A binder that docks on the edge of a β-sheet has two chemical problems to solve. It must replace the water that hydrogen bonds to the exposed backbone, and it must fit the neighbouring side chains, which distinguish one sheet edge from another. Here the edge belongs to a fibronectin type-III domain-containing protein from Flavobacteriales, and its surroundings mix tyrosines, aliphatic residues and a few charges. The structures and changes in binding described below are all computed, not measured.

Target sequence: MRIKYIKTIFLFTGLGFLISCGGGSDTPKANLPGTPALTLPIDQETCTDYTVVSSNSAKAQIKFTWATTVYATSYVLVITQAGTTVLNQTLTTTSYDVILDKGKTYSWTITAKNEDGEKTSATRSFTTPGNPIGNYVPYAAVINFNVSSTTSMASLSWVGKDEDSTTSELKYDIEIKKDNVVIQSLTNQTATSIADFAAVLNSTYQIKIKTIDKFGSYSYSVLTYTYQ

Starting minibinder, 90 residues: QKKTIIKFFFGRGSEEDHEELNELLQEIMEANDLSEEEQQEYYEKIQRILAGRASDKDIDAIVDDIFKDLPDGVEEQIEKMKEVMKELNK

This is the structural model for those sequences.
């Protein structure tokens, strides 16, 4: 009884410690899933490969595909738009069709799972096609126009943005009127500012900026400012 | 120095509808005494709806959400704005 009790206590406690702590070669291998390799849609591009949704022309069916991933028994597809989850779907396949709005930018991941754990892919993004492709108009440029009351020097800059073009792909036409008379007119500019110019006290300025994307879609903004 | 007036136009839809939209937005902004920064936030939200050609149902819901916290007295302008935006999306 003393030998069995002492052996049992030390063996259970010692065996628990020693086996748990020292059993590296005897520890079952964890078969953690690999990182999923994403294939379609292509990262950071407008998706051109879609299926028409005959019942709703504002929608497109997009096929998401990824590679079979080592040790994965299931996958979770998560799709977001502007930080909002659009889809959270558990799958046993490596492809899935999703109906999405046309002309929107989405982000997505695949998480591979098994009993031992999970692994999430890098995040990809893509833009669904418009009808036609590149059918987003650019936002009207945000115009920053200031006149120093000390020097009477005017500064003009602007910020362009588009959902389906990068900022560097935008071009601008600029028209400046003073008291309804054109004083500057520039076309096809890639810059987002012009040289400072002298403003005339008691004059009204109108700034018109046309923003043009790489697909030829455009918008324009108009700012009116009276220097007094 | 005089207050800045901001207008925007897309390369689709009629100029008349754009002028009406800009006038309605200006009325809403003036009625609520919004700063230039606050006005720009509202202009961006409205432009996002039009840039993507949101559905008529989505226009109604999003516009109501955008303006939910503004005081009474602009509801007629907001309803007119929804109809003009639906025309611009055709």
């Amino acid at each position: 009884m003393r030998i069995k009790y002492i052996k049992t206590i030390f063996l259970f406690t010692g065996l628990g410690f020693l086996i748990s702590c020292g059993g590296g070669s005897d520890t079952p291998k964890a078969n953690l899933p690999g990182t999923p390799a994403l294939t379609l849609p292509i990262d950071q591009e407008t998706c051109t490969d879609y299926t028409v949704v005959s019942s709703n022309s504002a929608k497109a069916q997009i096929k998401f595909t990824w590679a079979t991933t080592v040790y994965a028994t299931s996958y979770v597809l998560v799709i977001t738009q502007a930080g909002t989850t659009v889809l959270n779907q558990t799958l046993t396949t490596t492809s899935y069709d999703v109906i999405l709005d046309k002309g929107k930018t989405y982000s997505w991941t695949i998480t591979a799972k098994n009993e031992d754990g999970e692994k999430t892919s890098a995040t990809r993004s893509f833009t669904t096609p418009g009808n036609p492709i590149g059918n987003y108009v650019p936002y009207a440029a945000v115009i920053n126009f200031n006149v120093s009351s000390t020097t009477s020097m005017a500064s003009l800059s602007w910020v362009g943005k588009d959902e389906d073009s990068t900022t560097s792909e935008l071009k601008y036409d600029i028209e400046i009127k003073k008291d309804n008379v054109v004083i500057q007119s520039l076309t096809n500019q890639t810059a987002t500012s012009i040289a400072d110019f002298a403003a005339v006290l008691n004059s009204t300025y109108q700034i018109k900026i046309k923003t043009i994307d790489k697909f030829g879609s455009y918008s324009y903004s108009v700012l009116t400012y009276t220097y007094q | 120095q005089k207050k800045t007036i901001i207008k925007f136009f897309f390369g689709r839809g009629s100029e008349e509808d754009h002028e009406e939209l800009n006038e309605l937005l200006q009325e809403i902004m003036e009625a609520n005494d919004l700063s230039e920064e606050e006005q720009q936030e509202y202009y961006e939200k409205i432009q996002r709806i039009l840039a993507g050609r949101a559905s008529d149902k989505d226009i109604d819901a999003i516009v109501d959400d955008i303006f939910k916290d503004l005081p009474d007295g602009v509801e007629e302008q907001i309803e007119k704005m929804k109809e003009v935006m639906k025309e611009l999306n055709k």

In the starting model, binder strand 1 and the following loop pair with the target backbone from Y218 to T224. Binder helix 2 lies across target Y139, A140, V142 and K161. Each round applies one or more swaps to the running best, initially this design.

## Round 1: Q47I

After Q47I, the binder is predicted to bind far more loosely. Binder Q47, in helix 2, rests against target Y139 and hydrogen bonds to the backbone of target A140. Isoleucine cannot form that bond, a plausible cause of the loss, although the variant has no reliable pose to inspect.

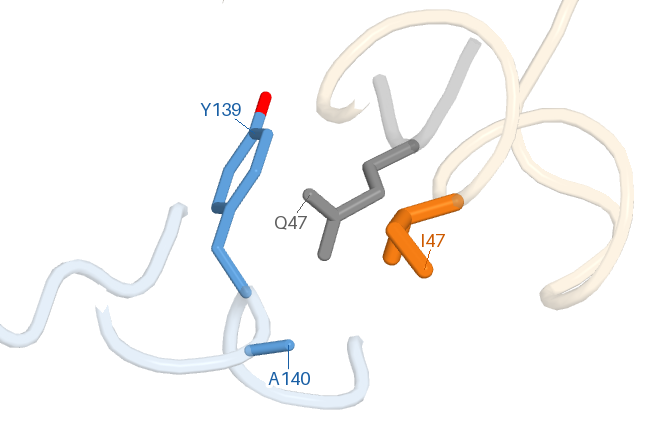
Q47I laid onto the earlier pose, with the old side chain gray, the new one orange and target Y139 and A140 blue. Throughout, dashed lines are the polar contacts of just the one model drawn; some don't hold up in repeat predictions, and the text doesn't count them.

## Round 2: K2M, I5K, F8M

One would expect the K2M, I5K and F8M variant to bind about as tightly as the running best. Binder K5 keeps the backbone bond to target T224, which needs no particular side chain, and position 2 stays peripheral. Binder M8 settles against target A140, and binder A51 against target Y139, without net benefit.

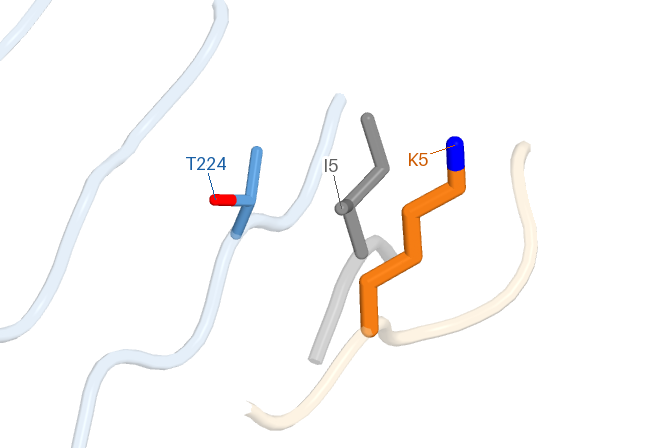
I5K beside target T224.

## Round 3: I5V, F8L, F9Y

I5V, F8L and F9Y on the binder leave predicted binding flat. Binder V5 loses the backbone bond to target T224, and position 8 remains marginal. Binder Y9 reproduces the phenylalanine's backbone bond to target Y220 and its packing against Y220 and V222, suggesting room for the added hydroxyl.

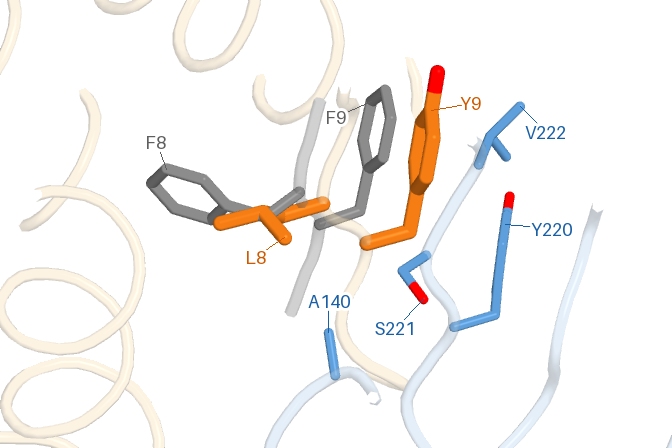
F9Y and F8L with target A140, Y220, S221 and V222.

## Round 4: I5L

After I5L, the binder is expected to bind much as before. The pose shifts, moving this residue's backbone bond from target T224 to V222 and bringing binder R48 near the like charge of target K161. Position 5 appears tolerant, even when the pairing adjusts.

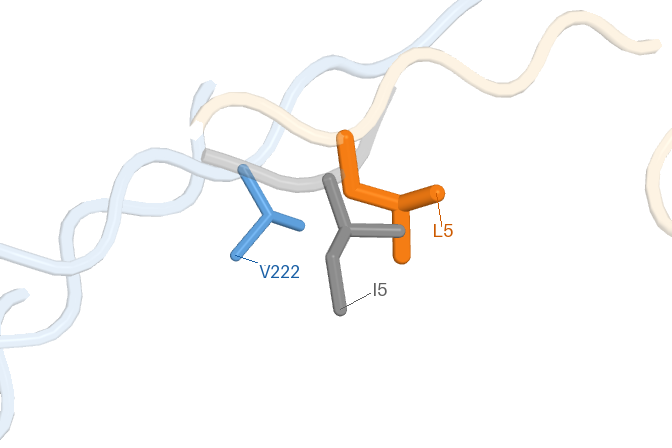
I5L near target V222, with the old binder laid onto the new pose.

## Round 5: F9M

One would expect the F9M variant to bind more weakly than the running best. Methionine keeps the backbone bond and packing at target Y220 but loses contact with V222. Binder K7 also loses its bond to target V222, and binder R48 approaches target K161, although binder Q1 and K3 gain backbone pairing. A flat, rigid ring probably spans the target's Y220 and V222 better than a flexible chain does.

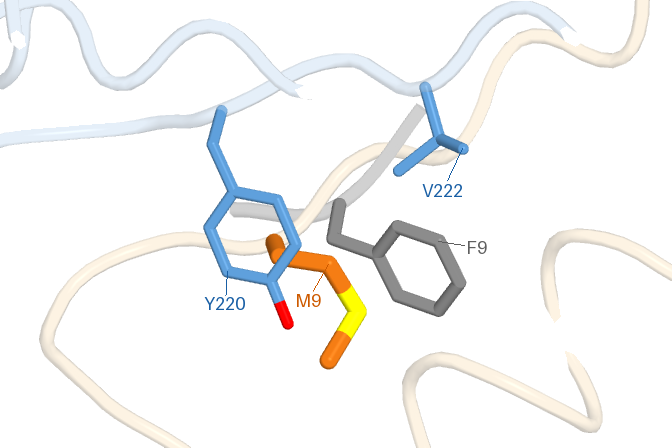
F9M with target Y220 and V222.

## Round 6: F9I, E44K, Q47T

F9I, E44K and Q47T on the binder send predicted binding sharply down. The swaps remove the ring over target Y220 and V222, put a positive charge where glutamate pairs with target K161, and shorten the side chain that reaches target A140. Each could hurt, but the variant cannot be placed with confidence and their shares are unknown.

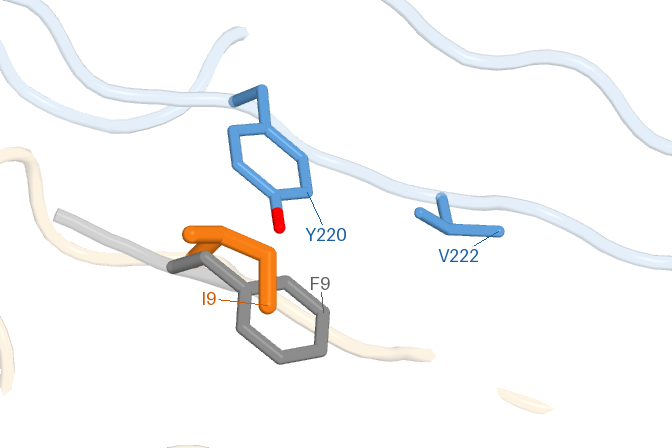
F9I laid onto the earlier pose, with target Y220 and V222.

## Round 7: Q47Y

After Q47Y, the binder is predicted to bind more loosely. No dependable pose emerges, but a bulky ring presumably cannot copy the way glutamine lies along target Y139 while bonding to the A140 backbone. The starting design remains the running best.

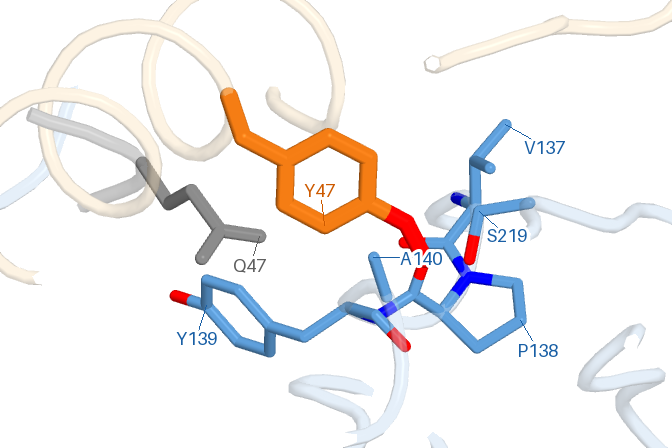
Q47Y among target V137, P138, Y139, A140 and S219.

## Round 8: G52L

One would expect the G52L variant to bind more tightly than the running best. Glycine in binder helix 2 only grazes target Y136, whereas leucine nestles against target Y136, S57 and A58, probably burying surface that glycine leaves open. Binder R48 also gains a hydrogen bond to target N56, and binder D58 meets target Y50 and V52. G52L is carried forward.

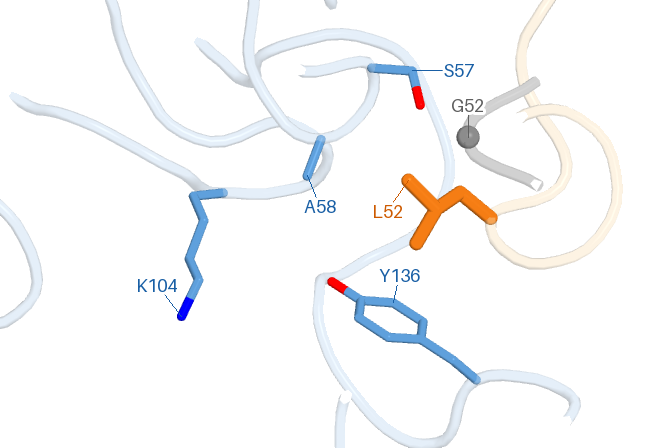
G52L with target S57, A58, K104 and Y136.

## Round 9: F9Y, L52K, I62A

F9Y, L52K and I62A on the binder bring predicted binding down. Binder Y9 preserves the old contacts, but K52 retains only target Y136, and A62, in helix 3, gives up target V52, S54 and S57. Binder R48, R53 and S55 also lose contacts. Reduced hydrophobic packing at positions 52 and 62 is a reasonable explanation, though neither swap is isolated.

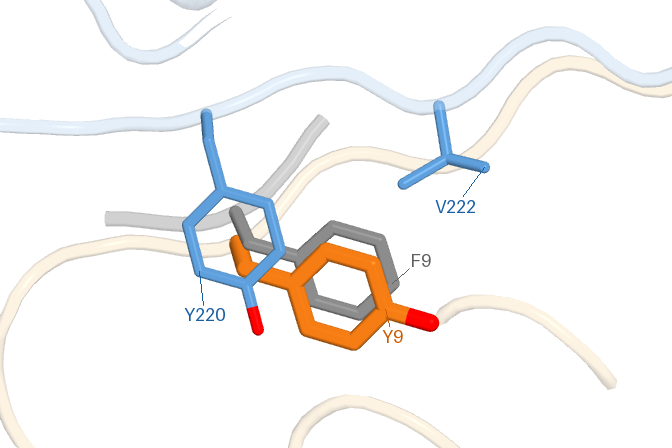
F9Y with target Y220 and V222.

## Round 10: Q1T, R53T, A61Y

After Q1T, R53T and A61Y, modelled binding is about the same. Binder position 1 loses a backbone bond to target Q228, position 53 draws away from target N131, and Y61 contacts target V52 as alanine does. These outlying contacts seem to matter little, unless their effects cancel.

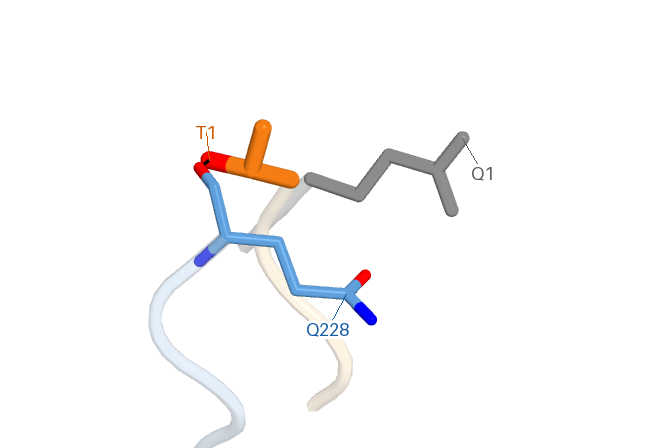
Q1T near target Q228.

## Round 11: A51I

One would expect the A51I variant to bind far more tightly than the running best. Alanine in binder helix 2 scarcely reaches target Y136 and V137, while isoleucine presses against both and against Y139. Its branched hydrocarbon probably fills space along this tyrosine-rich loop and shields nonpolar surface from water. A51I joins G52L in the running best.

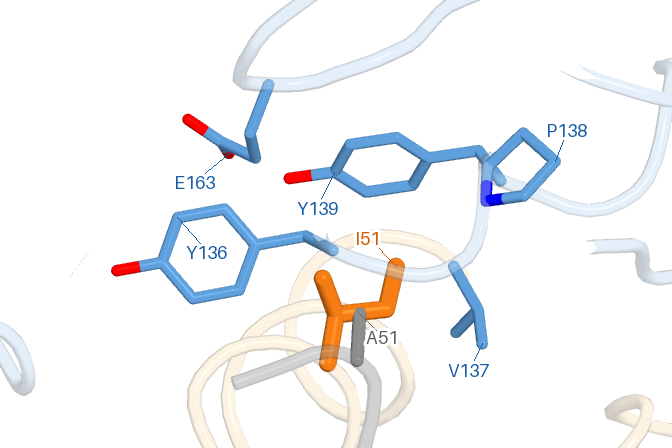
A51I with target Y136, V137, P138, Y139 and E163.

## Round 12: I6L

I6L on the binder leaves predicted binding level with the running best. Isoleucine in strand 1 leans on target L223, whereas leucine only brushes that residue and its neighbours. The exact branching here seems unimportant.

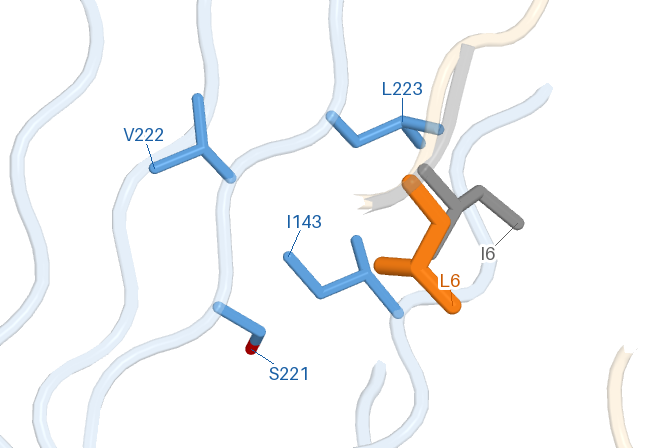
I6L with target I143, S221, V222 and L223.

## Round 13: I6L, F10I, E44M

After I6L, F10I and E44M, the binder is expected to bind as before. Binder L6 now contacts target I143 and L223, while binder I10 keeps target V137 but loses S219. Binder M44 stays on target Y139 and trades the salt bridge with K161 for packing. The ion pair may be worth little once the cost of stripping water from its charges is paid.

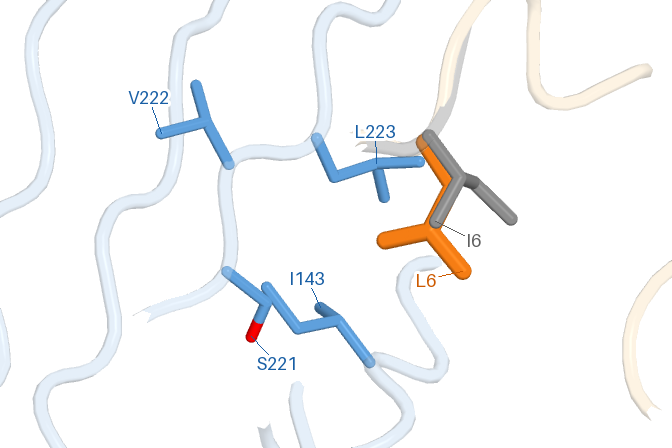
I6L in the combined variant, with target I143, S221, V222 and L223.

## Round 14: T4I

One would expect the T4I variant to bind about as tightly as the running best. Threonine lightly touches target T224 and Y225, whereas isoleucine lies against target L223 and Y225. Elsewhere, binder R12 gains target V137 and binder I62 loses target S54. The contacts do not explain why the added packing brings no advantage.

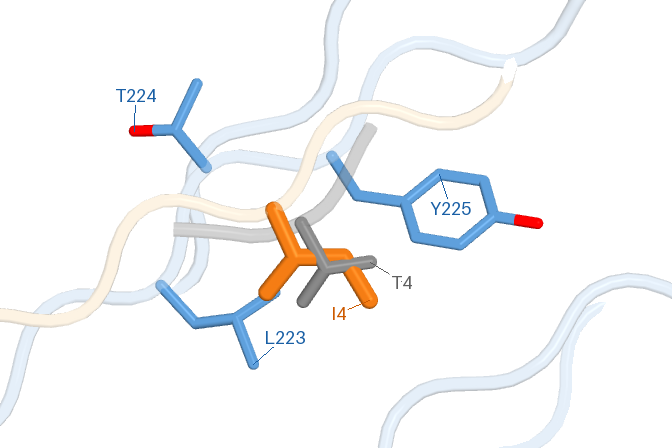
T4I beside target L223, T224 and Y225.

## Round 15: S55W

S55W on the binder lowers predicted binding greatly. The serine, in a loop, hydrogen bonds to target Y50, and the tryptophan variant has no trustworthy pose. The large indole may simply not fit, so the result need not mean that the hydrogen bond is essential.

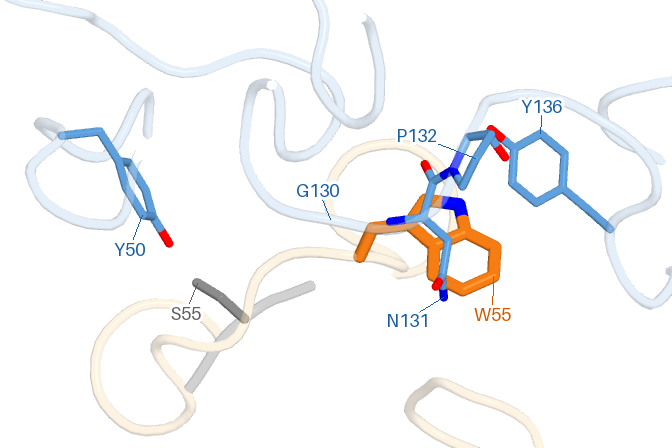
S55W laid onto the earlier pose, with target Y50, G130, N131, P132 and Y136.

## Round 16: F9Y, F10L, E36V

After F9Y, F10L and E36V, the binder is predicted to bind more tightly. Binder Y9 keeps its contacts with target Y220 and V222, binder L10 keeps target V137 but loses S219, and position 36 makes no steady contact before or after. Binder I51, L52 and S55 lose their contacts with target V137, A58 and Y50, respectively. None of this explains the gain, and no single swap can be credited. All three are carried forward.

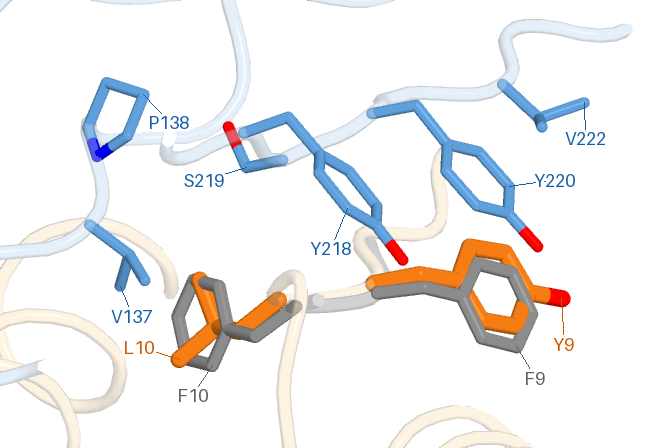
F9Y and F10L with target V137, S219, Y220 and V222, the old binder laid onto the new pose.

## Round 17: T4K, L25F, I51A

One would expect the T4K, L25F and I51A variant to bind far more weakly than the running best. Binder K4 leaves target L223 for Y225 and hydrogen bonds to N146 and the F145 backbone, while binder position 25 stays off the interface. Binder A51 gives up the packing against target Y136 and Y139, and binder Q47 also slips off Y139. Round 11 makes I51A the likeliest cause, although the other swaps may contribute.

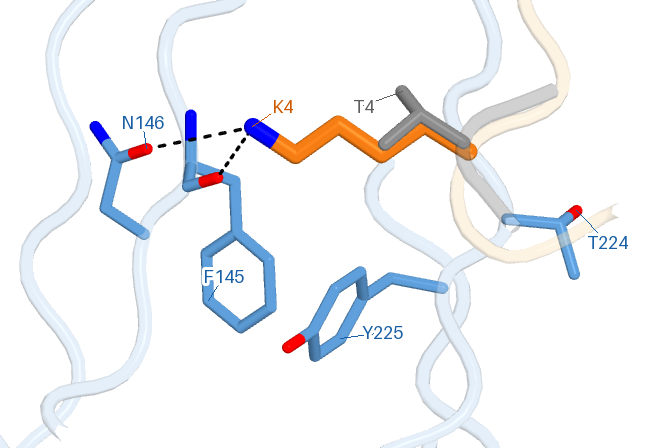
T4K with target F145, N146, T224 and Y225, the old binder laid onto the new pose.

## Round 18: E44V

E44V on the binder leaves predicted binding essentially unchanged, and the swap is not kept. Valine maintains contact with target Y139 but cannot form the salt bridge to target K161. As in round 13, that bridge appears dispensable.

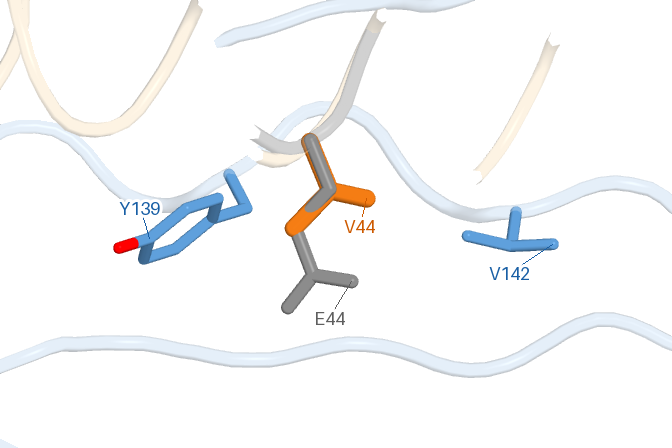
E44V with target Y139 and V142, the old binder laid onto the new pose.

## What the predictions favor

The best design overall carries F9Y, F10L, E36V, A51I and G52L. Its interface is modelled with confidence, and it is predicted to bind far more tightly than the start.

Final sequence: QKKTIIKFYLGRGSEEDHEELNELLQEIMEANDLSVEEQQEYYEKIQRILILRASDKDIDAIVDDIFKDLPDGVEEQIEKMKEVMKELNK

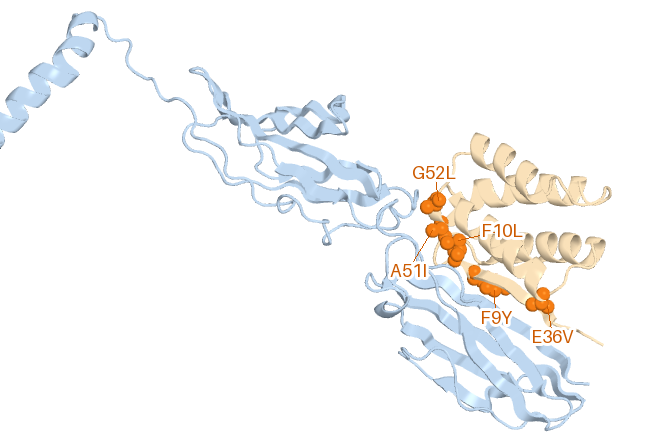
The whole final complex, with the target pale blue, the binder pale orange and side chains that differ from the start as orange spheres.

The predictions favor a binder that pairs with the target's sheet edge, here through the backbones of binder positions 5, 7, 9 and 11 against target T224, V222, Y220 and Y218. Position 9 is best served by phenylalanine or tyrosine spanning target Y220 and V222. Binder positions 4, 5, 6 and 10 accept some variation.

On binder helix 2, the predictions favor glutamine at 47 to reach the backbone of target A140, isoleucine at 51 to cover target Y136 and Y139, and leucine at 52 beside target Y136. Position 44 can be glutamate or a nonpolar residue resting on target Y139.

They disfavor isoleucine or tyrosine at binder position 47, loss of the ring at 9, very small residues at 51 or 52, and tryptophan at 55. Lysine at 44 or 52 and alanine at 62 also warrant caution, although each is tested only in combination with other swaps.